Researcher: What is the target, and where is the site?

Modeller: It is 5-hydroxyisourate hydrolase. The site spans several strands and neighbouring loops, mixing hydrophobic and polar side chains. Every structure and binding effect here is computed, not measured.

Researcher: The target sequence is: MKKTASLLMLTTLAFAPAAFSAPAGTLSVHILDQQTGMPPSDVTVTLEKQQQDKWTPIASGKTDHDGRIKSLYPEDQDMQPGVYKVAFKTADYFHGKKLDSFFPEIPVLFTVTRTNEKLHIPLLLSQYGYSTYKGS

The starting nanobody is: QVQLVESGGGLVQPGGSLRLSCAASGFTLSDYHMYWVRQAPGKGPEWLSHMNPDGSDIKYTDSVKGRFTISRDNAKNTLYLQMNSLKPDDTAVYYCVALDMDNDMKKYWGQGTQVTVSS

Predicted complex (target, then binder):
């Protein structure tokens, strides 16, 4: 039996201080439609990490009614340093509005330099352009 | 304190013209995406016009394109909306809105100015 591993796992997990708030995700995103000033809901955003010259899928989420994903990186995992890519799947949002989109998706590559660095990536979105940057 | 104060609203006859002003204080207007937004009674907000920070990209919604012109005077830190060929359907409270890209695209709203187009 994994009695000691199970007990040690339970003890380790139980000892991880409850003072650590569960929703302290390390990566969030926020989309705003530049034309309308309104946040697109239900937009898919994917996260990948570069590992051994390949992109490894980490997570996927959909924006909420405020155009946000508050915790795209899994909350139960440490976000290690490395090169990451978020991809905003924005074309369907415009096509649902009967509008053209120049971008089939919007990939944003960024570097994480500290374990569990808190990161926010805002996206101001239009049909033929976008702005993004490291948010606070 | 970031503040936006609209002025220039009033009563005007159909076909008339009106120029709205939005005086900004506490920030440099040309660092922000700027909008004019109106809200008519019983309707949701309508985002009429957008100007990007350097003023090189200006957009209008179809309902005002050709009649309304957004502009600004950086020396006065003031945004304008020139409204021509006004119609009763243009009756609304008009707001200017600043979008703070450095603060998670936070919106700063003015208090609004009433425009009434009526015979």
């Amino acid at each position: 039996m994994k009695k000691t591993a199970s007990l040690l796992m339970l003890t380790t997990l139980a000892f991880a201080p409850a003072a650590f708030s569960a929703p302290a995700g390390t990566l969030s995103v926020h989309i705003l439609d530049q034309q309308t000033g309104m946040p697109p809901s239900d937009v898919t955003v994917t996260l990948e990490k570069q590992q051994q010259d390949k992109w490894t899928p980490i997570a996927s989420g959909k924006t909420d009614h405020d155009g946000r994903i508050k915790s795209l990186y899994p909350e139960d995992q440490d976000m290690q340093p490395g090169v990451y890519k978020v991809a905003f799947k924005t074309a369907d949002y415009f096509h649902g509005k009967k509008l053209d989109s120049f971008f089939p998706e919007i990939p944003v590559l960024f570097t994480v330099t500290r374990t569990n660095e808190k990161l926010h990536i805002p996206l101001l979105l239009s049909q033929y352009g976008y702005s993004t940057y490291k948010g606070s | 304190q970031v503040q936006l104060v609209e002025s220039g609203g009033g009563l005007v006859q159909p076909g008339g013209s009106l120029r709205l002003s939005c005086a900004a204080s506490g920030f440099t207007l040309s660092d922000y995406h700027m909008y004019w937004v109106r809200q008519a009674p019983g309707k949701g907000p309508e985002w009429l016009s957008h100007m990007n920070p350097d003023g090189s990209d200006i957009k209008y919604t179809d309902s005002v394109k050709g009649r309304f012109t957004i502009s600004r005077d950086n020396a006065k830190n003031t945004l304008y909306l020139q409204m021509n060929s006004l119609k009763p359907d243009d009756t609304a409270v008009y707001y200017c809105v600043a979008l703070d890209m450095d603060n998670d695209m936070k919106k700063y709203w003015g208090q609004g100015t009433q425009v009434t187009v009526s015979s």

Numbering runs sequentially along each chain, without an antibody scheme. Does N103Y give the target a stronger partner than this baseline?

Modeller: No, a far weaker one is predicted. The binder's Asn103, in CDR3, has no lasting target contact, yet with tyrosine no reliable pose emerges. Contacts don't explain this; the ring may disturb the loop.

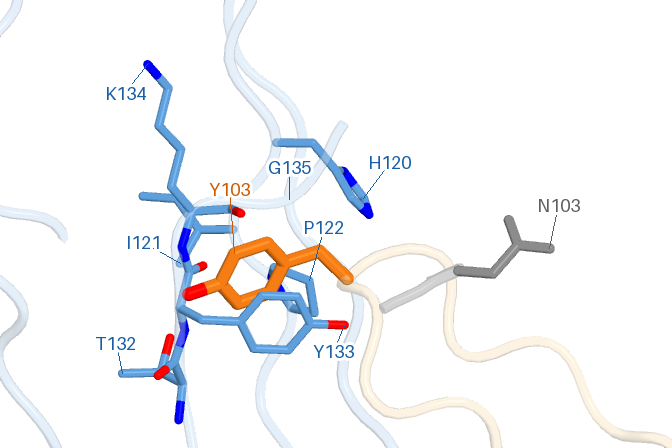
N103Y near target His120, Pro122 and Tyr133, with the old side chain gray, the new one orange and target residues blue. These views use one predicted model apiece and draw its polar contacts as dashes; the text counts only contacts that most of the models share.

Researcher: Which way does affinity move with L99V, M101L and D104Q?

Modeller: Sharply downward, in the prediction. In CDR3, Leu99 rests against target Leu32 and Leu124, and Met101 against target Leu124 and Tyr133. The binder's Asp104 hydrogen-bonds to target His30 and His120 and forms a salt bridge with Arg68. Glutamine removes that charge, but the uncertain pose can't be blamed on any one mutation.

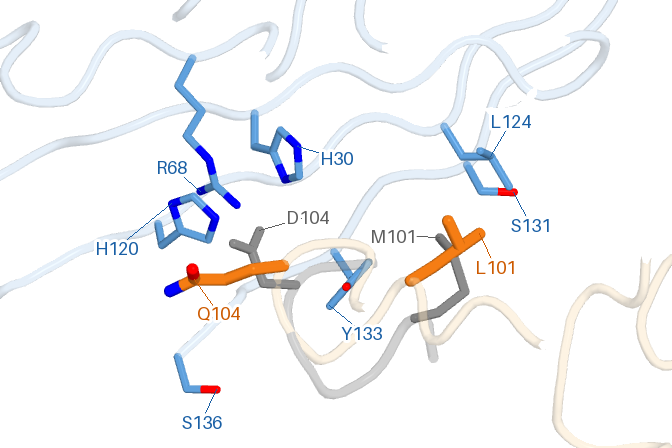
D104Q and M101L with target His30, Arg68, His120, Leu124 and Tyr133.

Researcher: Does H33E favour binding or disfavour it?

Modeller: It strongly disfavours predicted binding. His33, in CDR1, lies against target Leu124, and the glutamate candidate has no dependable pose. A carboxylate is probably a poor neighbour for that hydrophobic side chain.

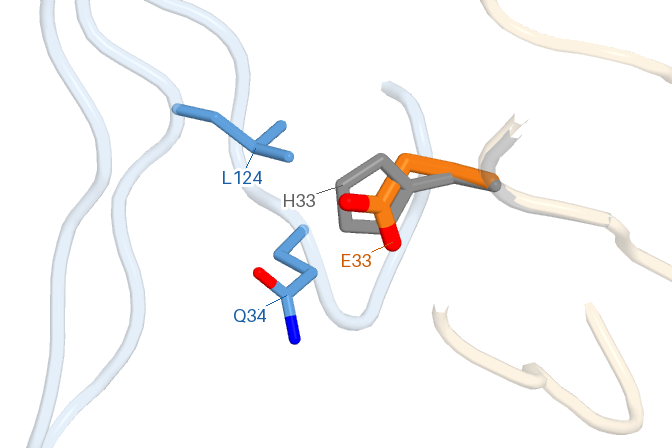
H33E beside target Gln34 and Leu124.

Researcher: Tag the candidate with N52S, M101L and K107L: better, worse or tie.

Modeller: Much worse, as modelled, with no trustworthy placement. Asn52, in CDR2, has no persistent contact. Lys107, in CDR3, touches target Leu32 and hydrogen-bonds to the Gly37 backbone, which a leucine side chain cannot do. Branching at binder position 101 could matter too.

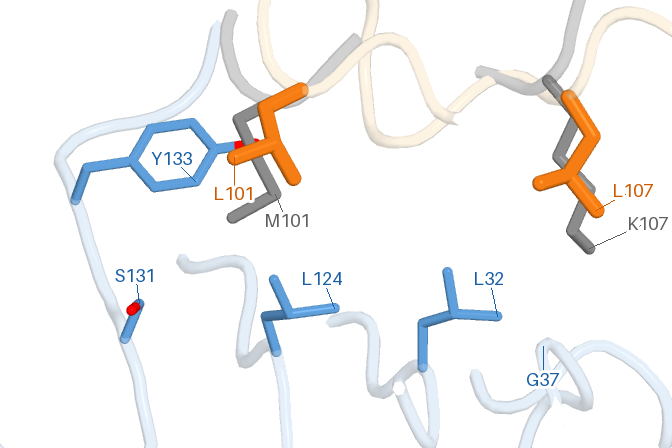
M101L and K107L with target Leu32, Gly37, Leu124 and Tyr133.

Researcher: Would Y35W, L99R and D104T together bind weaker or stronger?

Modeller: Much weaker is the expectation, and the pose is unresolved. Tyr35, in CDR1, hydrogen-bonds to the target's Gln34 backbone. Tryptophan lacks its hydroxyl, arginine brings charge toward the target's leucines, and threonine cannot keep the salt bridge. Any could contribute.

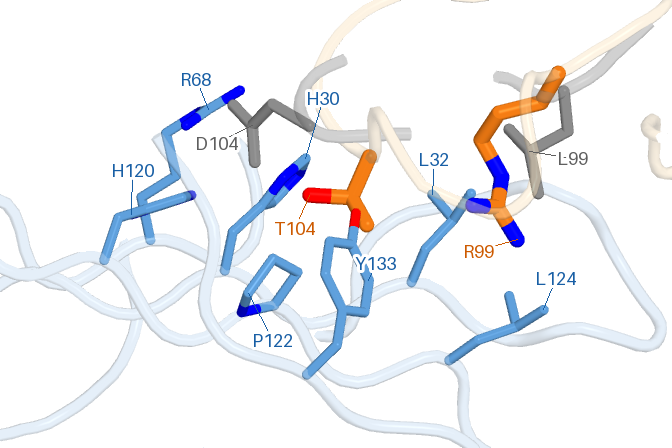
D104T and L99R with target His30, Leu32, Arg68, His120 and Leu124.

Researcher: Can I order D57E, M101I and N103Y without worrying about losing binding?

Modeller: No, predicted binding drops steeply, leaving no credible pose. Asp57, in CDR2, only grazes target Gln34, and isoleucine replaces the flexible methionine beside target Leu124. N103Y is damaging alone, so this says little about the others.

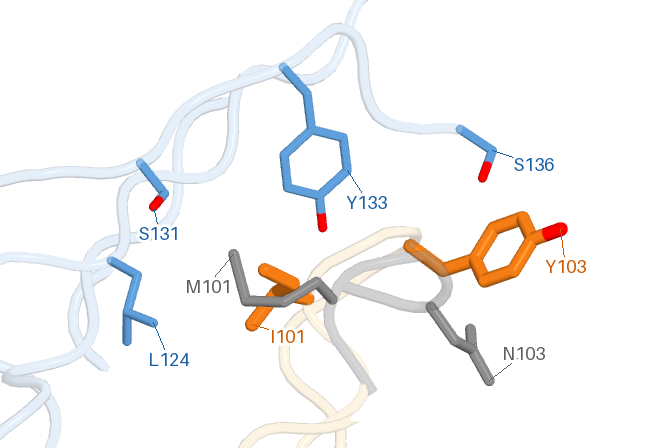
M101I and N103Y near target Leu124, Ser131 and Tyr133.

Researcher: Does D104W make a stronger partner?

Modeller: No, a much weaker one computationally, with no settled pose. A bulky neutral ring presumably cannot replace the small carboxylate among target His30, His120 and Arg68.

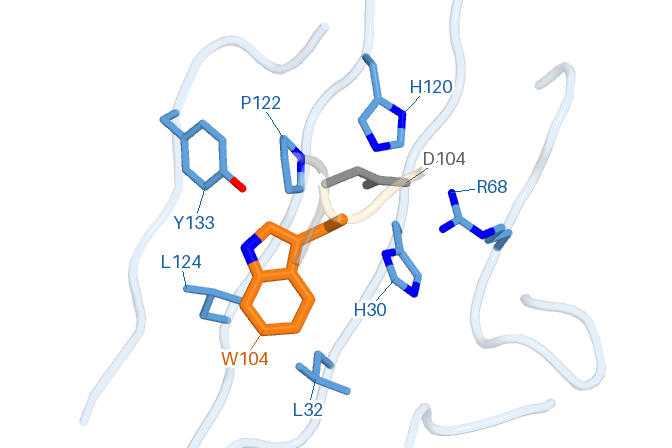
D104W among target His30, Arg68, His120 and Tyr133.

Researcher: Where does affinity go with Y35L, N103D and K107H?

Modeller: Far downward, by prediction, and the binder cannot be placed reliably. Leucine cannot make Tyr35's hydrogen bond to target Gln34, and histidine may be too short to reach target Gly37. The new charge at binder position 103 can't be judged separately.

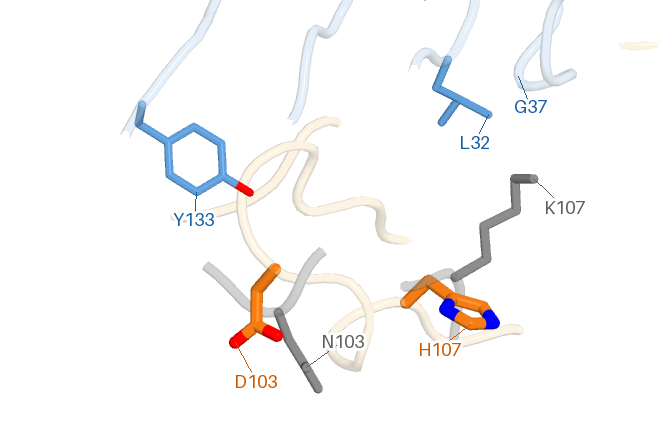
K107H and N103D with target Leu32, Gly37 and Tyr133.

Researcher: Is M101F favourable or unfavourable?

Modeller: Favourable for predicted binding, and it becomes the baseline. Phenylalanine keeps methionine's packing against target Leu124 and Tyr133 and its backbone hydrogen bond to Tyr133, while also reaching Ser131 and Thr132. The binder's Asp102 and Asp104 gain backbone hydrogen bonds to Tyr133. The broad ring seems to cover this patch more fully and seat the loop.

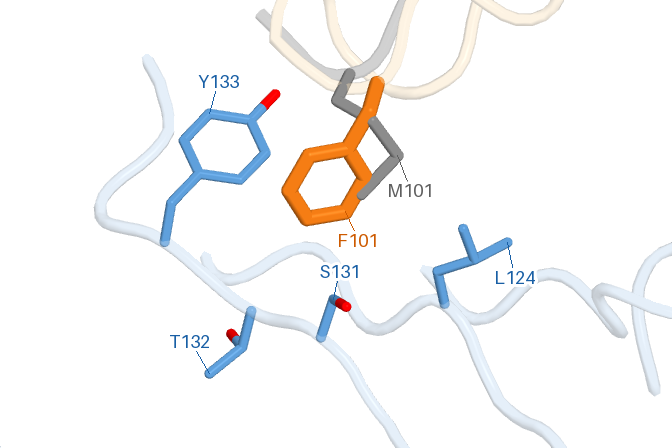
M101F against target Leu124, Ser131, Thr132 and Tyr133.

Researcher: Better, worse or tie for D104I?

Modeller: Far worse, in the model, with no convincing pose. Isoleucine offers neither charge for target Arg68 nor side-chain hydrogen bonds for the histidines, which likely explains the loss.

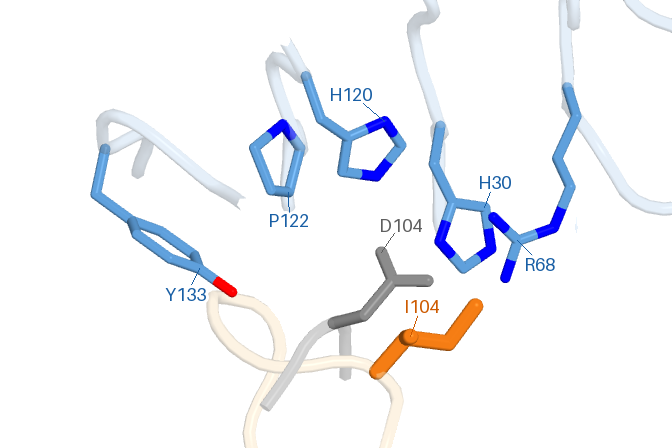
D104I near target His30, Arg68 and His120.

Researcher: Would Y35W, F101Y and D104S bind weaker or stronger than the baseline?

Modeller: Much weaker, the prediction says, and the pose is uncertain. The binder loses the hydroxyl facing target Gln34, adds one to the ring beside Leu124, and gives up the charge facing Arg68. Their effects can't be separated.

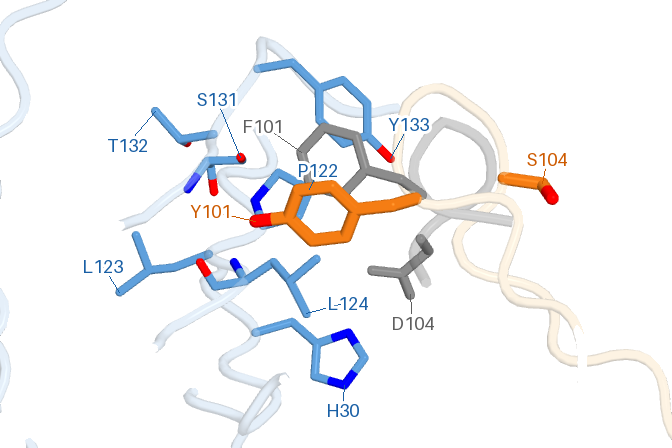
F101Y and D104S with target His30, Leu124, Thr132 and Tyr133.

Researcher: Can I order K59N, N103D and M105F without risking binding?

Modeller: Yes, binding is predicted to improve, and all three carry forward. In CDR2, Asn59 lies against target Gln35, which lysine only brushed, and Asp57 gains a hydrogen bond to target Gln34. In CDR3, Asp103 skims target Tyr133 as asparagine did. Phe105 covers the same target residues as methionine: His30, Leu32, Pro122, Leu123 and Leu124. A ring plausibly suits that largely hydrophobic surface, but no single mutation can take the credit.

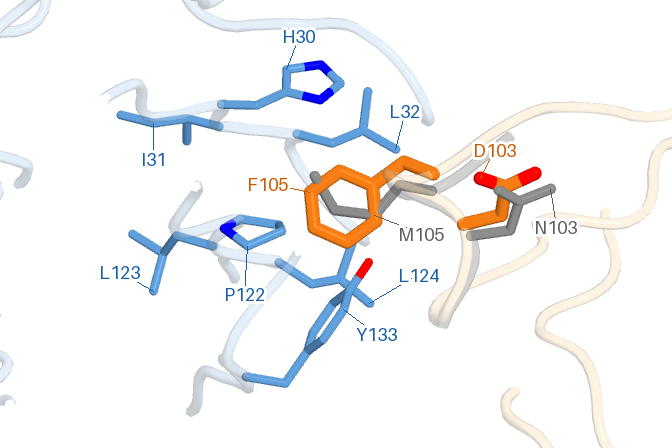
M105F and N103D with target His30, Leu32, Pro122, Leu124 and Tyr133.

Researcher: Does D104N give the target a stronger partner?

Modeller: No, a far weaker one is expected, without a reliable pose. Asparagine keeps roughly aspartate's shape and can hydrogen-bond, but is neutral. That suggests the charge facing target Arg68 and the histidines matters, as it does for every earlier replacement here.

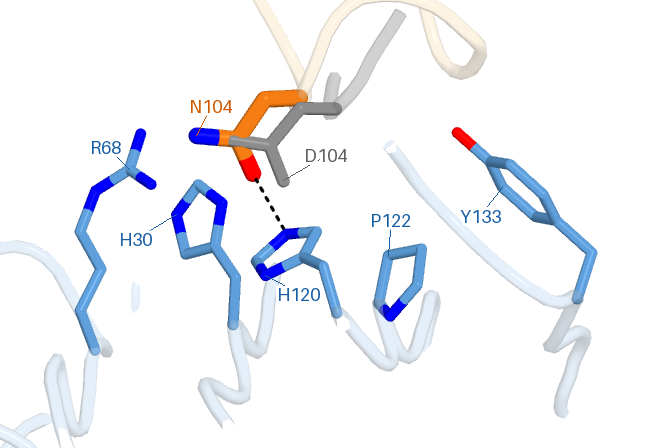
D104N beside target His30, Arg68 and His120.

Researcher: Which direction does affinity take with D103G?

Modeller: Steeply downward, as computed. The faint contact with target Tyr133 disappears, the pose shifts, and the binder's Phe101 loses touch with target Thr132. Since tyrosine also fares badly here, I infer that a small polar side chain helps hold CDR3 in shape.

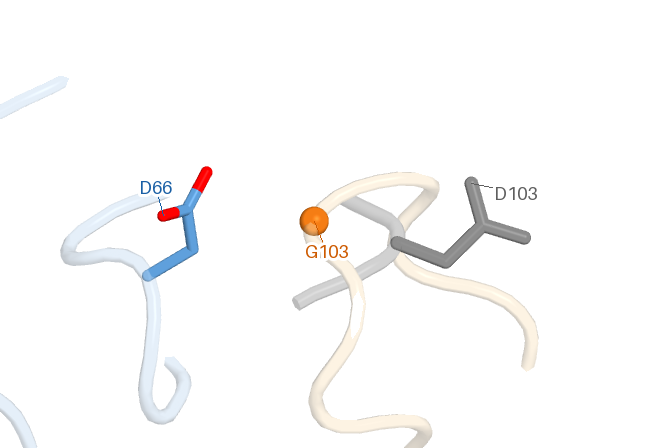
D103G with target Asp66.

Researcher: Does Y35D favour binding or disfavour it?

Modeller: It heavily disfavours modelled binding, and no dependable pose remains. The baseline's Tyr35 hydrogen-bonds to the target's Gln34 backbone and rests against Gly37. Aspartate, like tryptophan and leucine, probably cannot reproduce that combination of reach and hydroxyl.

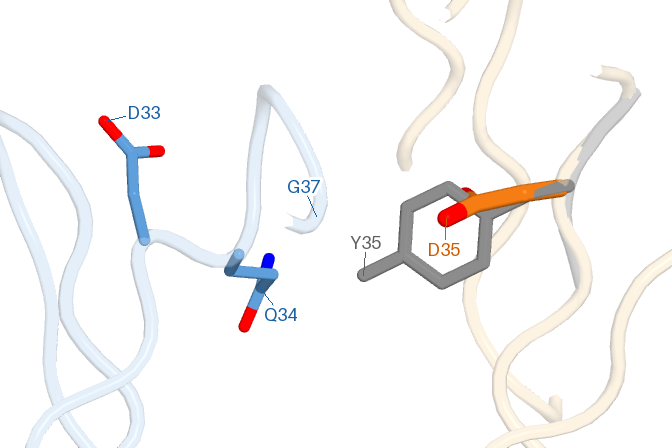
Y35D near target Asp33, Gln34 and Gly37.

Researcher: How would you tag D104Y?

Modeller: Predicted much worse, with the placement unresolved. Tyrosine can hydrogen-bond, but it is large and uncharged, so the salt bridge to target Arg68 is presumably lost again.

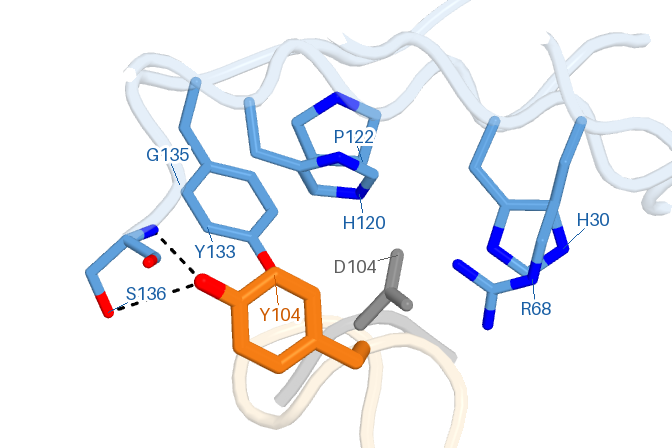
D104Y among target His30, Arg68, His120 and Tyr133.

Researcher: Which design is best overall?

Modeller: The one carrying K59N, M101F, N103D and M105F. It is predicted to bind far better than the start, with a confidently modelled interface.

Its sequence is: QVQLVESGGGLVQPGGSLRLSCAASGFTLSDYHMYWVRQAPGKGPEWLSHMNPDGSDINYTDSVKGRFTISRDNAKNTLYLQMNSLKPDDTAVYYCVALDFDDDFKKYWGQGTQVTVSS

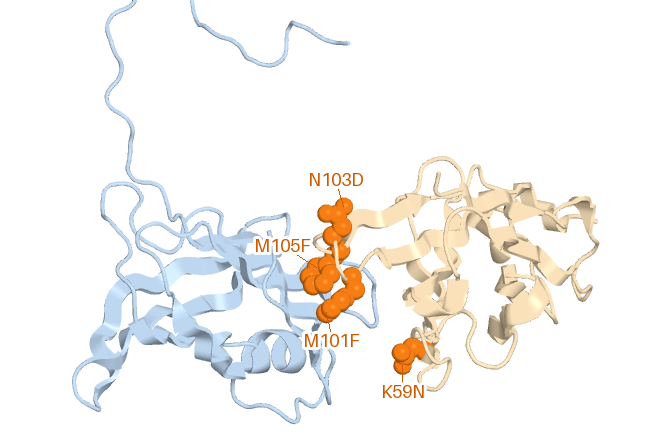
The final complex, with the target pale blue, the binder pale orange and side chains that differ from the start as orange spheres.

Researcher: What does this target want from a binder?

Modeller: The predictions favour a CDR3 with aspartate at 104, facing target His30, His120 and Arg68, and phenylalanine at 101, against target Leu124 and Ser131 through Tyr133. The binder's Leu99 and Phe105 add hydrophobic cover over target Leu32 and Leu124, though neither is tested alone.

Around that core, they favour keeping the binder's His33 against target Leu124, and Tyr35 and Lys107 bonded to the backbone of the target's Gln34 to Gly37 loop. Framework Trp47 and CDR2's His50, Asp57 and Asn59 also meet that loop. Binder position 103 seems to need asparagine or aspartate despite its scant contact.

In the binder, the predictions argue against neutral residues at 104, glutamate at 33, aspartate at 35, and glycine or tyrosine at 103.